The target is an HTH domain-containing protein from Flavobacteriaceae.

Target sequence: MNQKTYLKFSEVLEITGISERTFRYRIKELKTKYKNNPELLHKKQHSWKIHQSILFEFNPKYNITKTKKN

Starting antibody Fv, numbered sequentially along each chain: VH: QITLKESGPTLVKPTQTLTLTCTVSGFSLTDYSVHWIRQPPGKALEWLGVIRIIGNTNYNAAFMSRLTITKDNSKNQVVLTMNNMDPVDTATYYCARSRLYSRTLAYWGQGTLVTVSS VL: DIQMTQSPSSLSASVGDRVTITCKASQDIEDDLAWYQQKPGKAPKLLIYDASNRETGVPDRFSGSGYGTDFTFTISSLQPEDIATYFCQQAYSSSLTFGQGTKLEIK

Modelled complex:
Amino acid sequence: MNQKTYLKFSEVLEITGISERTFRYRIKELKTKYKNNPELLHKKQHSWKIHQSILFEFNPKYNITKTKKN
Amino acid sequence: QITLKESGPTLVKPTQTLTLTCTVSGFSLTDYSVHWIRQPPGKALEWLGVIRIIGNTNYNAAFMSRLTITKDNSKNQVVLTMNNMDPVDTATYYCARSRLYSRTLAYWGQGTLVTVSS
Amino acid sequence: DIQMTQSPSSLSASVGDRVTITCKASQDIEDDLAWYQQKPGKAPKLLIYDASNRETGVPDRFSGSGYGTDFTFTISSLQPEDIATYFCQQAYSSSLTFGQGTKLEIK
Repeated sequence: MNQKTYLKFSEVLEITGISERTFRYRIKELKTKYKNNPELLHKKQHSWKIHQSILFEFNPKYNITKTKKN
Repeated sequence: QITLKESGPTLVKPTQTLTLTCTVSGFSLTDYSVHWIRQPPGKALEWLGVIRIIGNTNYNAAFMSRLTITKDNSKNQVVLTMNNMDPVDTATYYCARSRLYSRTLAYWGQGTLVTVSS
Repeated sequence: DIQMTQSPSSLSASVGDRVTITCKASQDIEDDLAWYQQKPGKAPKLLIYDASNRETGVPDRFSGSGYGTDFTFTISSLQPEDIATYFCQQAYSSSLTFGQGTKLEIK
């Protein structure tokens, strides 16, 4: 079908086009920023779960409308 | 119907540059990454690189000094350029499209055998 | 680079047998593992993605399992048309890698 609500590490890289290094730097900041919003960003069974609505945090050229088109 | 097709020379001399074109149909290059993979006769698959949705690339470190992948979204074409070919580069070359949101390769071209010899 | 090691390199089995192939990653790749079937002279065909999901049109005798570093591919009841080479591929990192392949033959 079309959109996933939650994305894992490899899917964020694929959708946003960022490097692994960029992901590592941003996730360090974002885990603090969203520590009180586990519905948007959390880690389950050693895998990050990233809500589609915050993809702009990884690449500002993306938003929920642009992601849905893809 | 999603298709990919590799085209280009089947015989290349040592030191020459190989250029292969992957022509795609049934999807947009603005929506999916396209990968290049090769397979020497009787050997394992070797990933060469990818051109991603926004146009940036990732290359296998073993080939990155002589490998370039470009695309033209309007022509539905992805182009592989590999400099300084050697007989060990003889292989079947494939282009492949990923699944949505993944680097799993759901659609493959038929492949083209490139022989590098004098 | 993430190294993918398959076992065994080759395998002979009878029609109806349960066949198991394993793949080990040199680091945690979550469930970002795919299994492919390749017949001589043909392009690879995706069978399993995300470690356990069958691609559309793939018979249910093919299955996959695993998470992290250890993965298993199973054919529950081998059919004559399953003669092929099978290989795994990690889809976790920016640089993809494939296992060396397992050649499956019928006794």

All structures and binding effects here are computed predictions that only experiments could confirm.

## Variant 1

Heavy-chain Y32F with light-chain E55Q is predicted to be harmless but no gain, so the starting design stays. Neither original residue has a steady contact with the target. Without its hydroxyl, F32 only grazes target K68, and Q55 remains unengaged. Elsewhere, light-chain Y67 loses its hydrogen bond to the target Q45 backbone, at no apparent net cost.

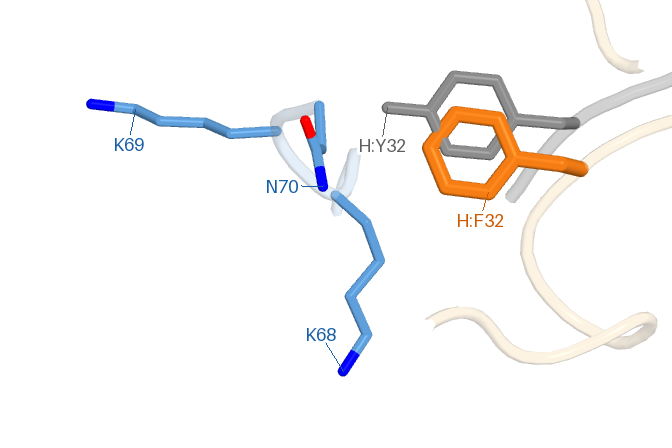
Heavy-chain Y32F with target K68, K69 and N70, showing the old side chain in gray, the new in orange and target residues in blue. These views use one predicted model apiece and draw its polar contacts as dashes; some don't hold up in repeat predictions, and the text doesn't count them.

## Variant 2

Heavy-chain R52L/Y101K is predicted to bind worse and is dropped. R52 in CDR-H2 forms a salt bridge with target E14, and Y101 in CDR-H3 rests against target K4, E11 and I15. The replacements cannot be placed reliably. Leucine lacks the charge and lysine lacks the broad ring, so either could be responsible.

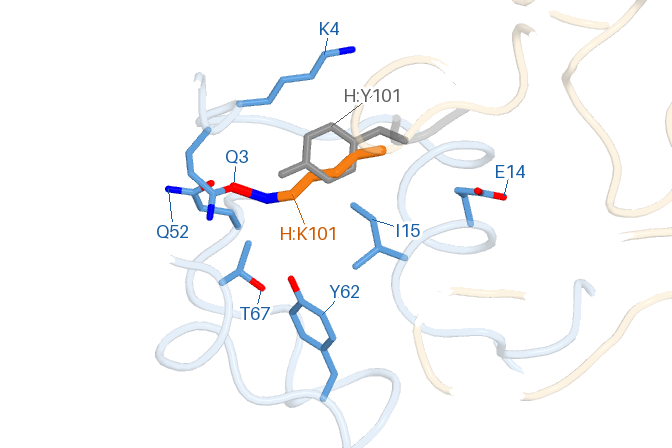
Heavy-chain Y101K with target residues including K4, E14 and I15.

## Variant 3

Light-chain E30Q/Y92M/S93N is disfavored by the calculation. In the starting design, E30 hydrogen-bonds to target S47, Y92 lies against target F9, and S93 brushes target E20. The new geometry is uncertain. Trading an aromatic pairing for flexible methionine may hurt, but the three mutations cannot be separated.

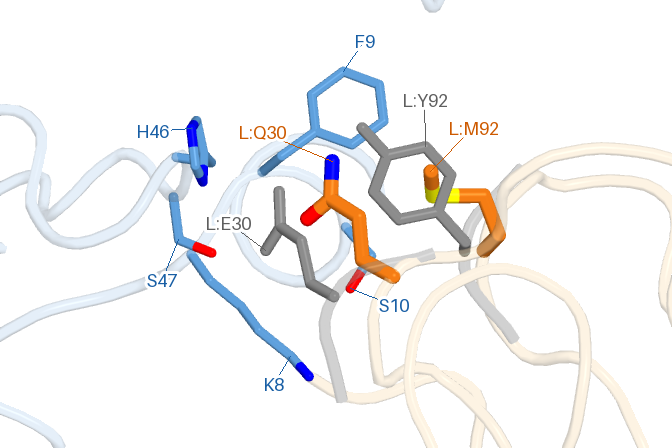
Light-chain E30Q/Y92M with target residues including F9, H46 and S47.

## Variant 4

Heavy-chain S98D/R103K gives a large predicted loss. Both CDR-H3 positions face target E14, which S98 touches lightly and R103 holds in a salt bridge. No dependable pose emerges. Lysine keeps the positive charge with less reach, while aspartate would put an acid beside E14, a plausible source of repulsion.

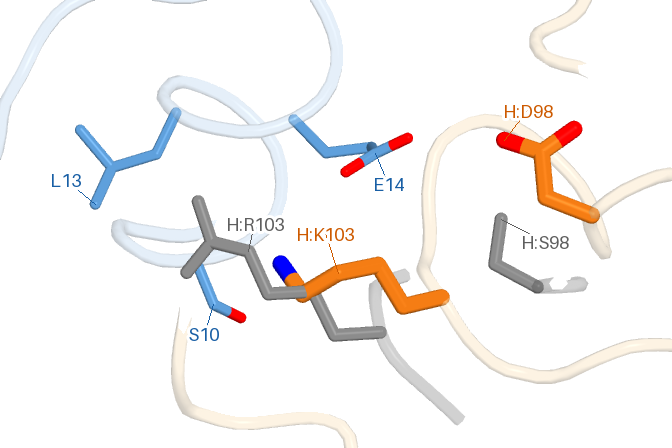
Heavy-chain S98D/R103K with target S10, L13 and E14.

## Variant 5

The modelled interface deteriorates with heavy-chain S33G/R103G and light-chain S93I. The glycines remove the side chains at positions that give target E14 a hydrogen bond and a salt bridge, and isoleucine replaces a small polar residue near target E20. The new contacts are unresolved, so poorer support for these target acids is only a possible explanation.

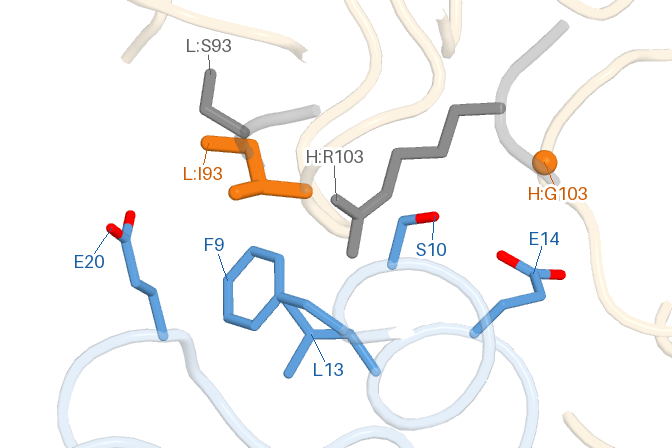
Light-chain S93I and heavy-chain R103G with target residues including L13, E14 and E20.

## Variant 6

Heavy-chain S102R with light-chain D32E/Y92W is predicted to bind far worse. Light-chain D32 pairs with target K8 and hydrogen-bonds to target S10, light-chain Y92 meets target F9, and heavy-chain S102 skims target E14. Every replacement is larger, which suggests crowding, although there is no trustworthy pose to check.

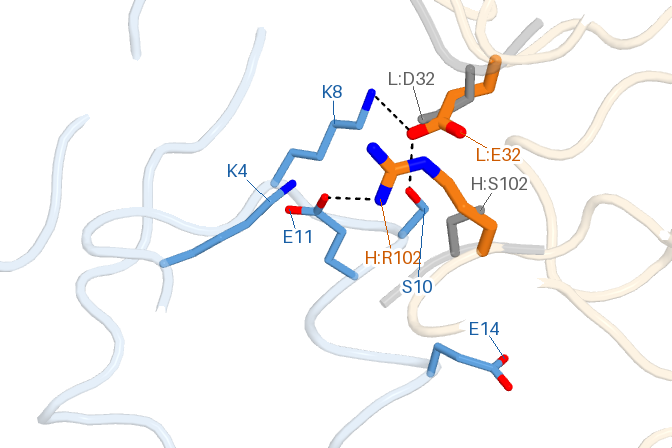
Light-chain D32E and heavy-chain S102R with target residues including K8, S10 and E14.

## Variant 7

Heavy-chain Y101G with light-chain D50W is strongly disfavored by the calculation. Glycine deletes the ring that covers target K4, E11 and I15. Tryptophan removes an acid that sits close to the like-charged target E11, but it also gives up a salt bridge to target K8. Neither new residue is placed with confidence, and either lost contact could matter.

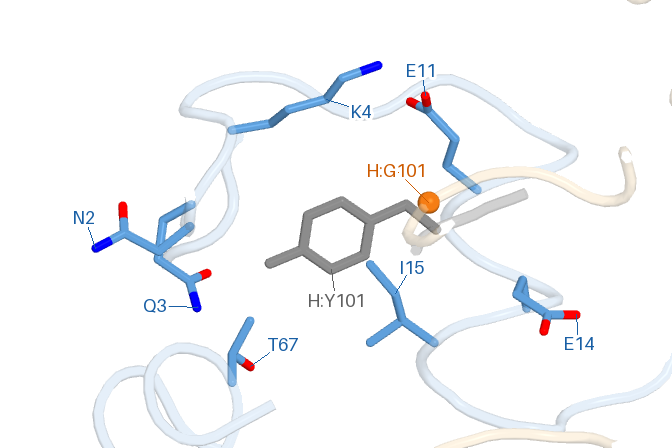
Heavy-chain Y101G, laid onto the earlier design's pose, with target residues including K4, E11 and I15.

## Variant 8

Heavy-chain S98D/Y101W is predicted to be very harmful, and its pose is unsettled. Tryptophan keeps an aromatic ring but may not fit where tyrosine meets target K4, E11 and I15. S98D is shared with variant 4, which adds to the suspicion against an acid near target E14 without isolating it.

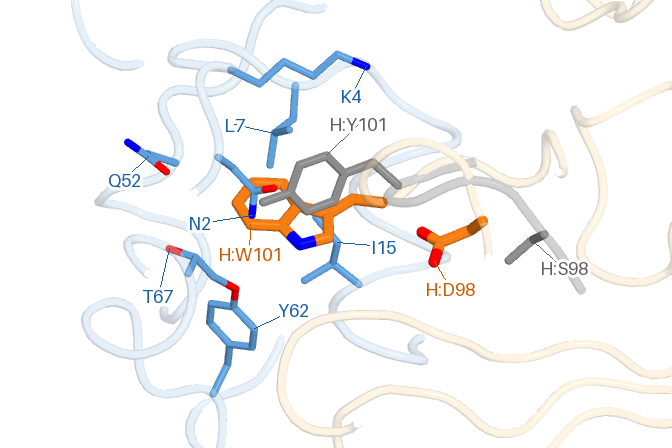
Heavy-chain S98D/Y101W with target residues including K4, L7 and I15.

## Variant 9

Heavy-chain R103L with light-chain D28T brings a large predicted loss, leaving the starting design in place. Leucine cannot reproduce the salt bridge from R103 to target E14, whereas D28 has only a glancing contact with target H46. The heavy-chain mutation seems the likelier cause, but the variant's contacts cannot be established.

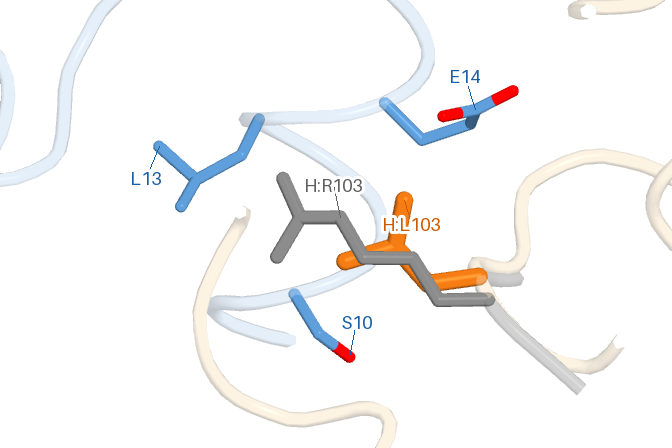
Heavy-chain R103L with target S10, L13 and E14.

## Variant 10

Heavy-chain L100K/R103A is predicted to bind better and becomes the best design so far. L100 grazes target N2 and N70, while K100 grazes target E14 and I15. A103 gives up the salt bridge to E14 and keeps only a faint contact. Heavy-chain S98 now hydrogen-bonds to E14, and heavy-chain Y101 to the target K4 backbone, while light-chain Y67 loses its bond to target Q45.

The new hydrogen bonds, and perhaps the lysine's charge near E14, may compensate for the arginine. Losing that salt bridge therefore cannot fully explain the earlier results at position 103.

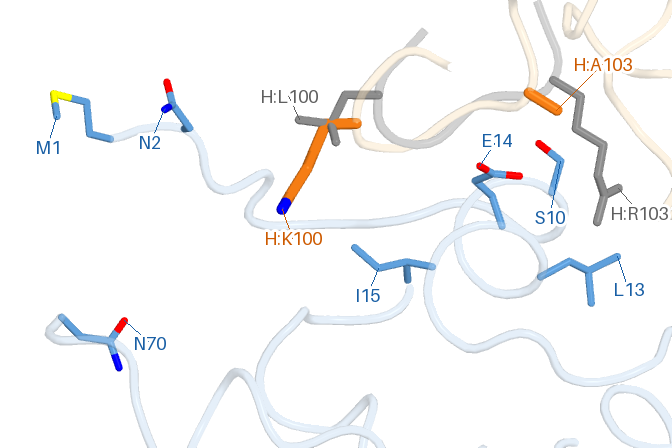
Heavy-chain L100K/R103A with target residues including N2, E14, I15 and N70.

## Variant 11

Heavy-chain Y32F/A103R leaves predicted binding about the same and is not carried forward. Position 32 has no steady contact with either ring. The restored arginine regains its salt bridge to target E14 and leans on target L13, but heavy-chain R52 loses a hydrogen bond to the E14 backbone. These changes may offset each other.

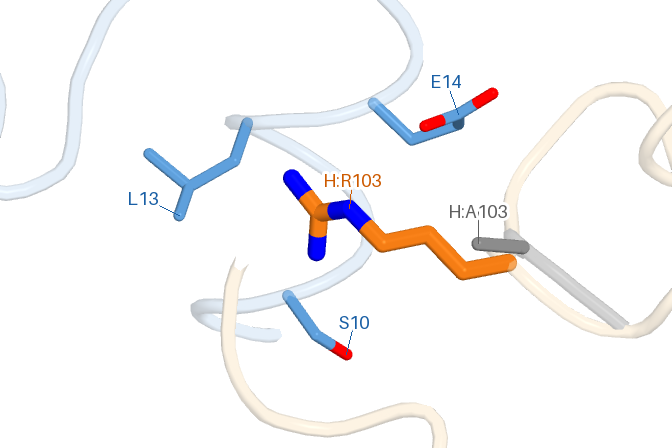
Heavy-chain A103R with target S10, L13 and E14.

## Variant 12

Heavy-chain S98A with light-chain S94N is neutral in the calculation, so variant 10 stays. Alanine loses the hydrogen bond to target E14. In CDR-L3, position 94 trades its backbone hydrogen bond to target E20 for a bond to the target I18 backbone. The S98 hydroxyl appears dispensable, at least in this combination.

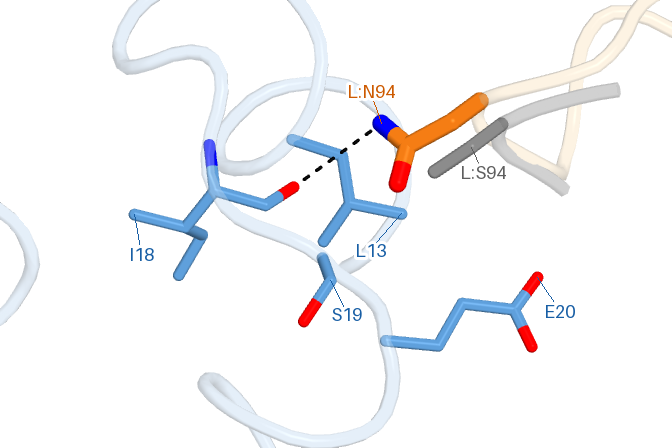
Light-chain S94N with target L13, I18, S19 and E20.

## Variant 13

Heavy-chain D31H/R99Y with light-chain S94T is predicted to be harmful. Heavy-chain position 31 has no steady contact before or after, and position 99 only skims target E14 in both cases. Light-chain T94 keeps the backbone bond to target E20 and adds packing against target L13. These contacts do not explain the loss.

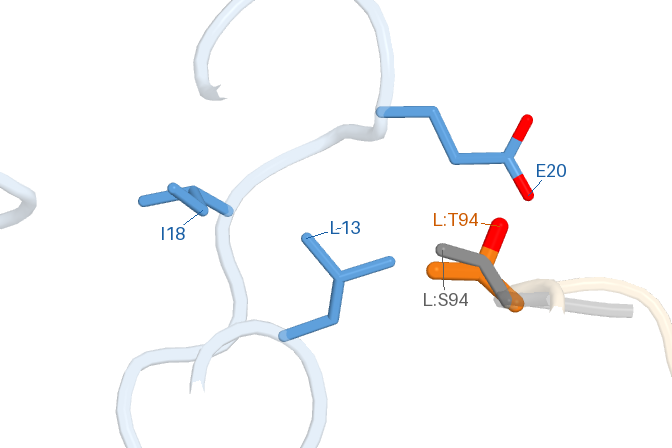
Light-chain S94T with target L13, I18 and E20.

## Variant 14

Heavy-chain A103R with light-chain S94T is a predicted gain, and both join heavy-chain K100 in the best design so far. Where alanine hardly reaches target E14, arginine forms a salt bridge, lies along target S10 and E14, and hydrogen-bonds to the S10 backbone. T94 keeps its backbone bond to target E20 and adds a side-chain hydrogen bond. Heavy-chain R52 shifts from E14 to the backbone of target L13, G17 and I18.

Each mutation has appeared with other partners without a gain, so the benefit may depend on their pairing or on the accompanying shift of R52.

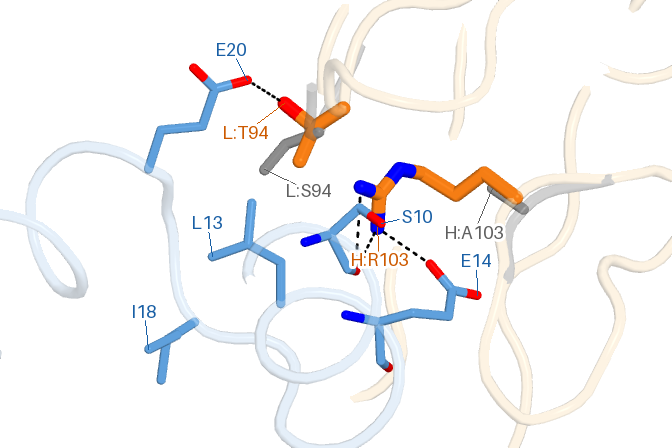
Heavy-chain A103R and light-chain S94T with target residues including S10, E14 and E20.

## Variant 15

With heavy-chain Y32F/K100L and light-chain A51S, the modelled interface improves, and all three mutations are kept. Y32 grazes target M1 and K100 rests on it, whereas F32 packs against target N70 and L100 against target K68. Light-chain position 51 has no steady contact either way. New packing also appears between heavy-chain D31 and target K68, heavy-chain Y101 and target Q3, and light-chain T94 and target L13.

Leucine may suit the target's lysine-rich tail because it can meet a lysine's hydrocarbon stem without repelling its charge. No single mutation can be credited, and Y32F appears in two earlier neutral variants.

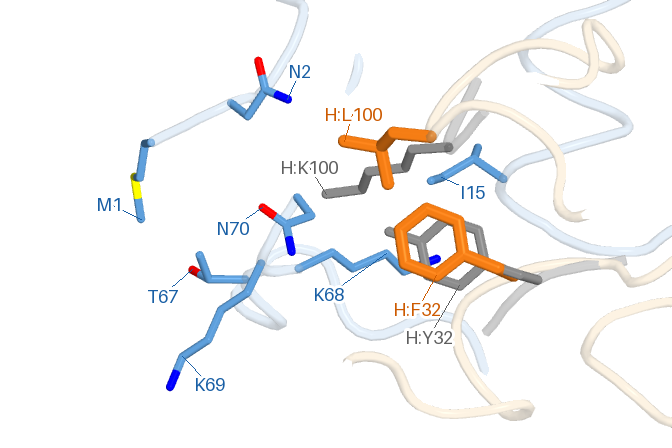
Heavy-chain Y32F/K100L with target residues including M1, K68 and N70.

## Variant 16

Heavy-chain Y101D/S102R is predicted to bind far worse than variant 15. Y101 now nestles among target Q3, K4, L7, E11 and I15 and bonds to the K4 backbone, while S102 just reaches target E14. The new arrangement is uncertain. Aspartate would strip away the ring's packing and bring an acid near E11, and arginine may be too bulky, as suspected in variant 6.

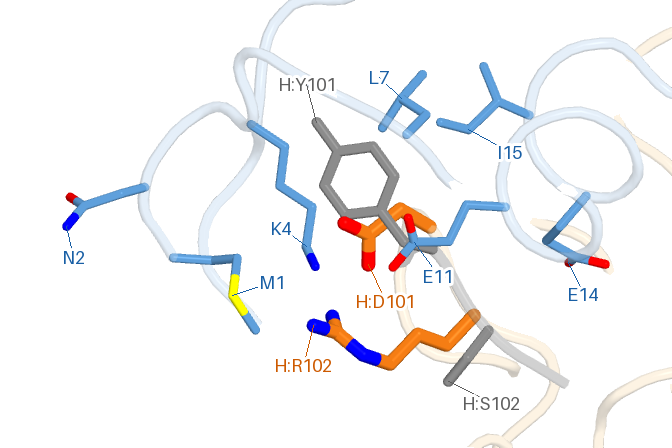
Heavy-chain Y101D/S102R with target residues including K4, L7, E11 and E14.

## Variant 17

Heavy-chain R52K with light-chain D31G causes a large predicted loss. R52 hydrogen-bonds to the backbone of target L13, G17 and I18, but lysine keeps only the bond to G17, probably because it lacks arginine's broad spread of donors. Neighboring heavy-chain I53 also loses its packing against G17. On the light chain, glycine abolishes the salt bridge from D31 to target K8, so either site could account for the result.

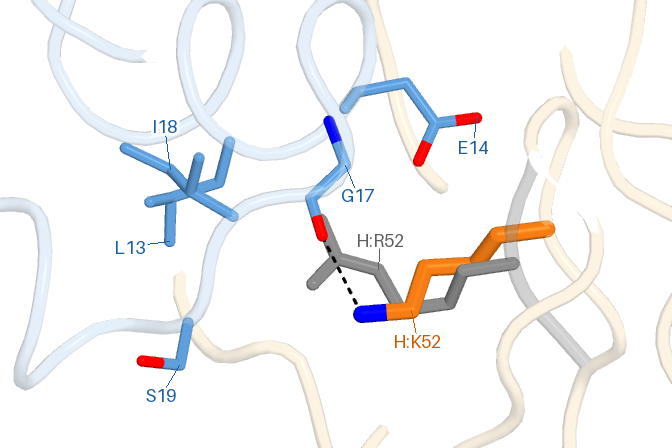
Heavy-chain R52K with target residues including L13, G17 and I18.

## Variant 18

Heavy-chain S102T with light-chain A91F is strongly disfavored by the calculation. S102 lightly touches target E14, and A91 does the same with target S10. The variant yields no reliable pose. Slight contact need not mean spare room, and a branched side chain or a phenyl ring may crowd the target helix.

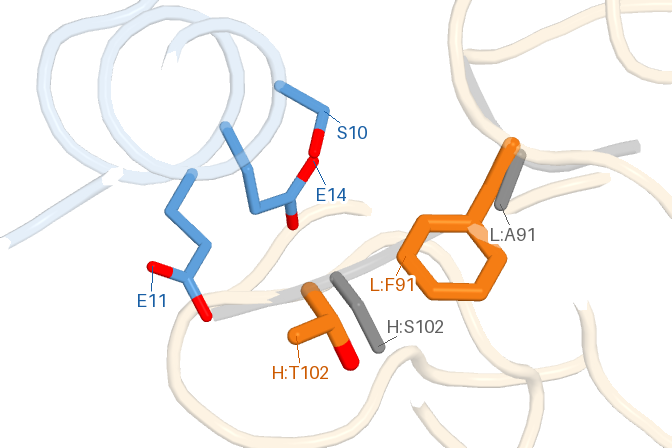
Heavy-chain S102T and light-chain A91F with target S10, E11 and E14.

## Final design

Variant 15 is the overall best. It is predicted to bind far better than the starting design, and its interface is modelled with confidence. Heavy-chain L100 and R103 have returned to their original identities, leaving heavy-chain Y32F and light-chain A51S/S94T as the net mutations.

Final sequence: VH: QITLKESGPTLVKPTQTLTLTCTVSGFSLTDFSVHWIRQPPGKALEWLGVIRIIGNTNYNAAFMSRLTITKDNSKNQVVLTMNNMDPVDTATYYCARSRLYSRTLAYWGQGTLVTVSS VL: DIQMTQSPSSLSASVGDRVTITCKASQDIEDDLAWYQQKPGKAPKLLIYDSSNRETGVPDRFSGSGYGTDFTFTISSLQPEDIATYFCQQAYSTSLTFGQGTKLEIK

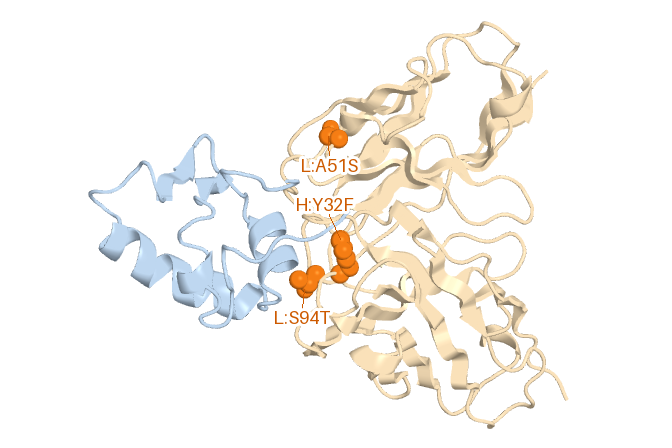
The whole final complex, with the target in pale blue, the binder in pale orange and side chains that differ from the start as orange spheres.

## What the target wants

Along the target helix, the predictions favor tyrosine at heavy-chain 101, spanning target E11 and I15 and the preceding loop. Every variant that replaces it fares worse, though always alongside another mutation. They favor arginine at heavy-chain 52 for the target backbone around G17, and donors for target E14 from heavy-chain S33, S98 and R103. Alanine is tolerated at 98 or 103 in particular combinations.

On the light chain, the calculation favors keeping the acids D31, D32 and D50 around target K8, E30 at target S47, and aromatic Y92 against target F9. T94 offers both a hydroxyl for target E20 and nonpolar surface for target L13. At the target's tail, the best model uses hydrophobic heavy-chain F32 and L100.

The predictions argue against acids at heavy-chain 98 or 101, larger residues at heavy-chain 102 or light-chain 91, and removing the acids that pair with target K8. Each of these warnings is inferred from mutations made in combination.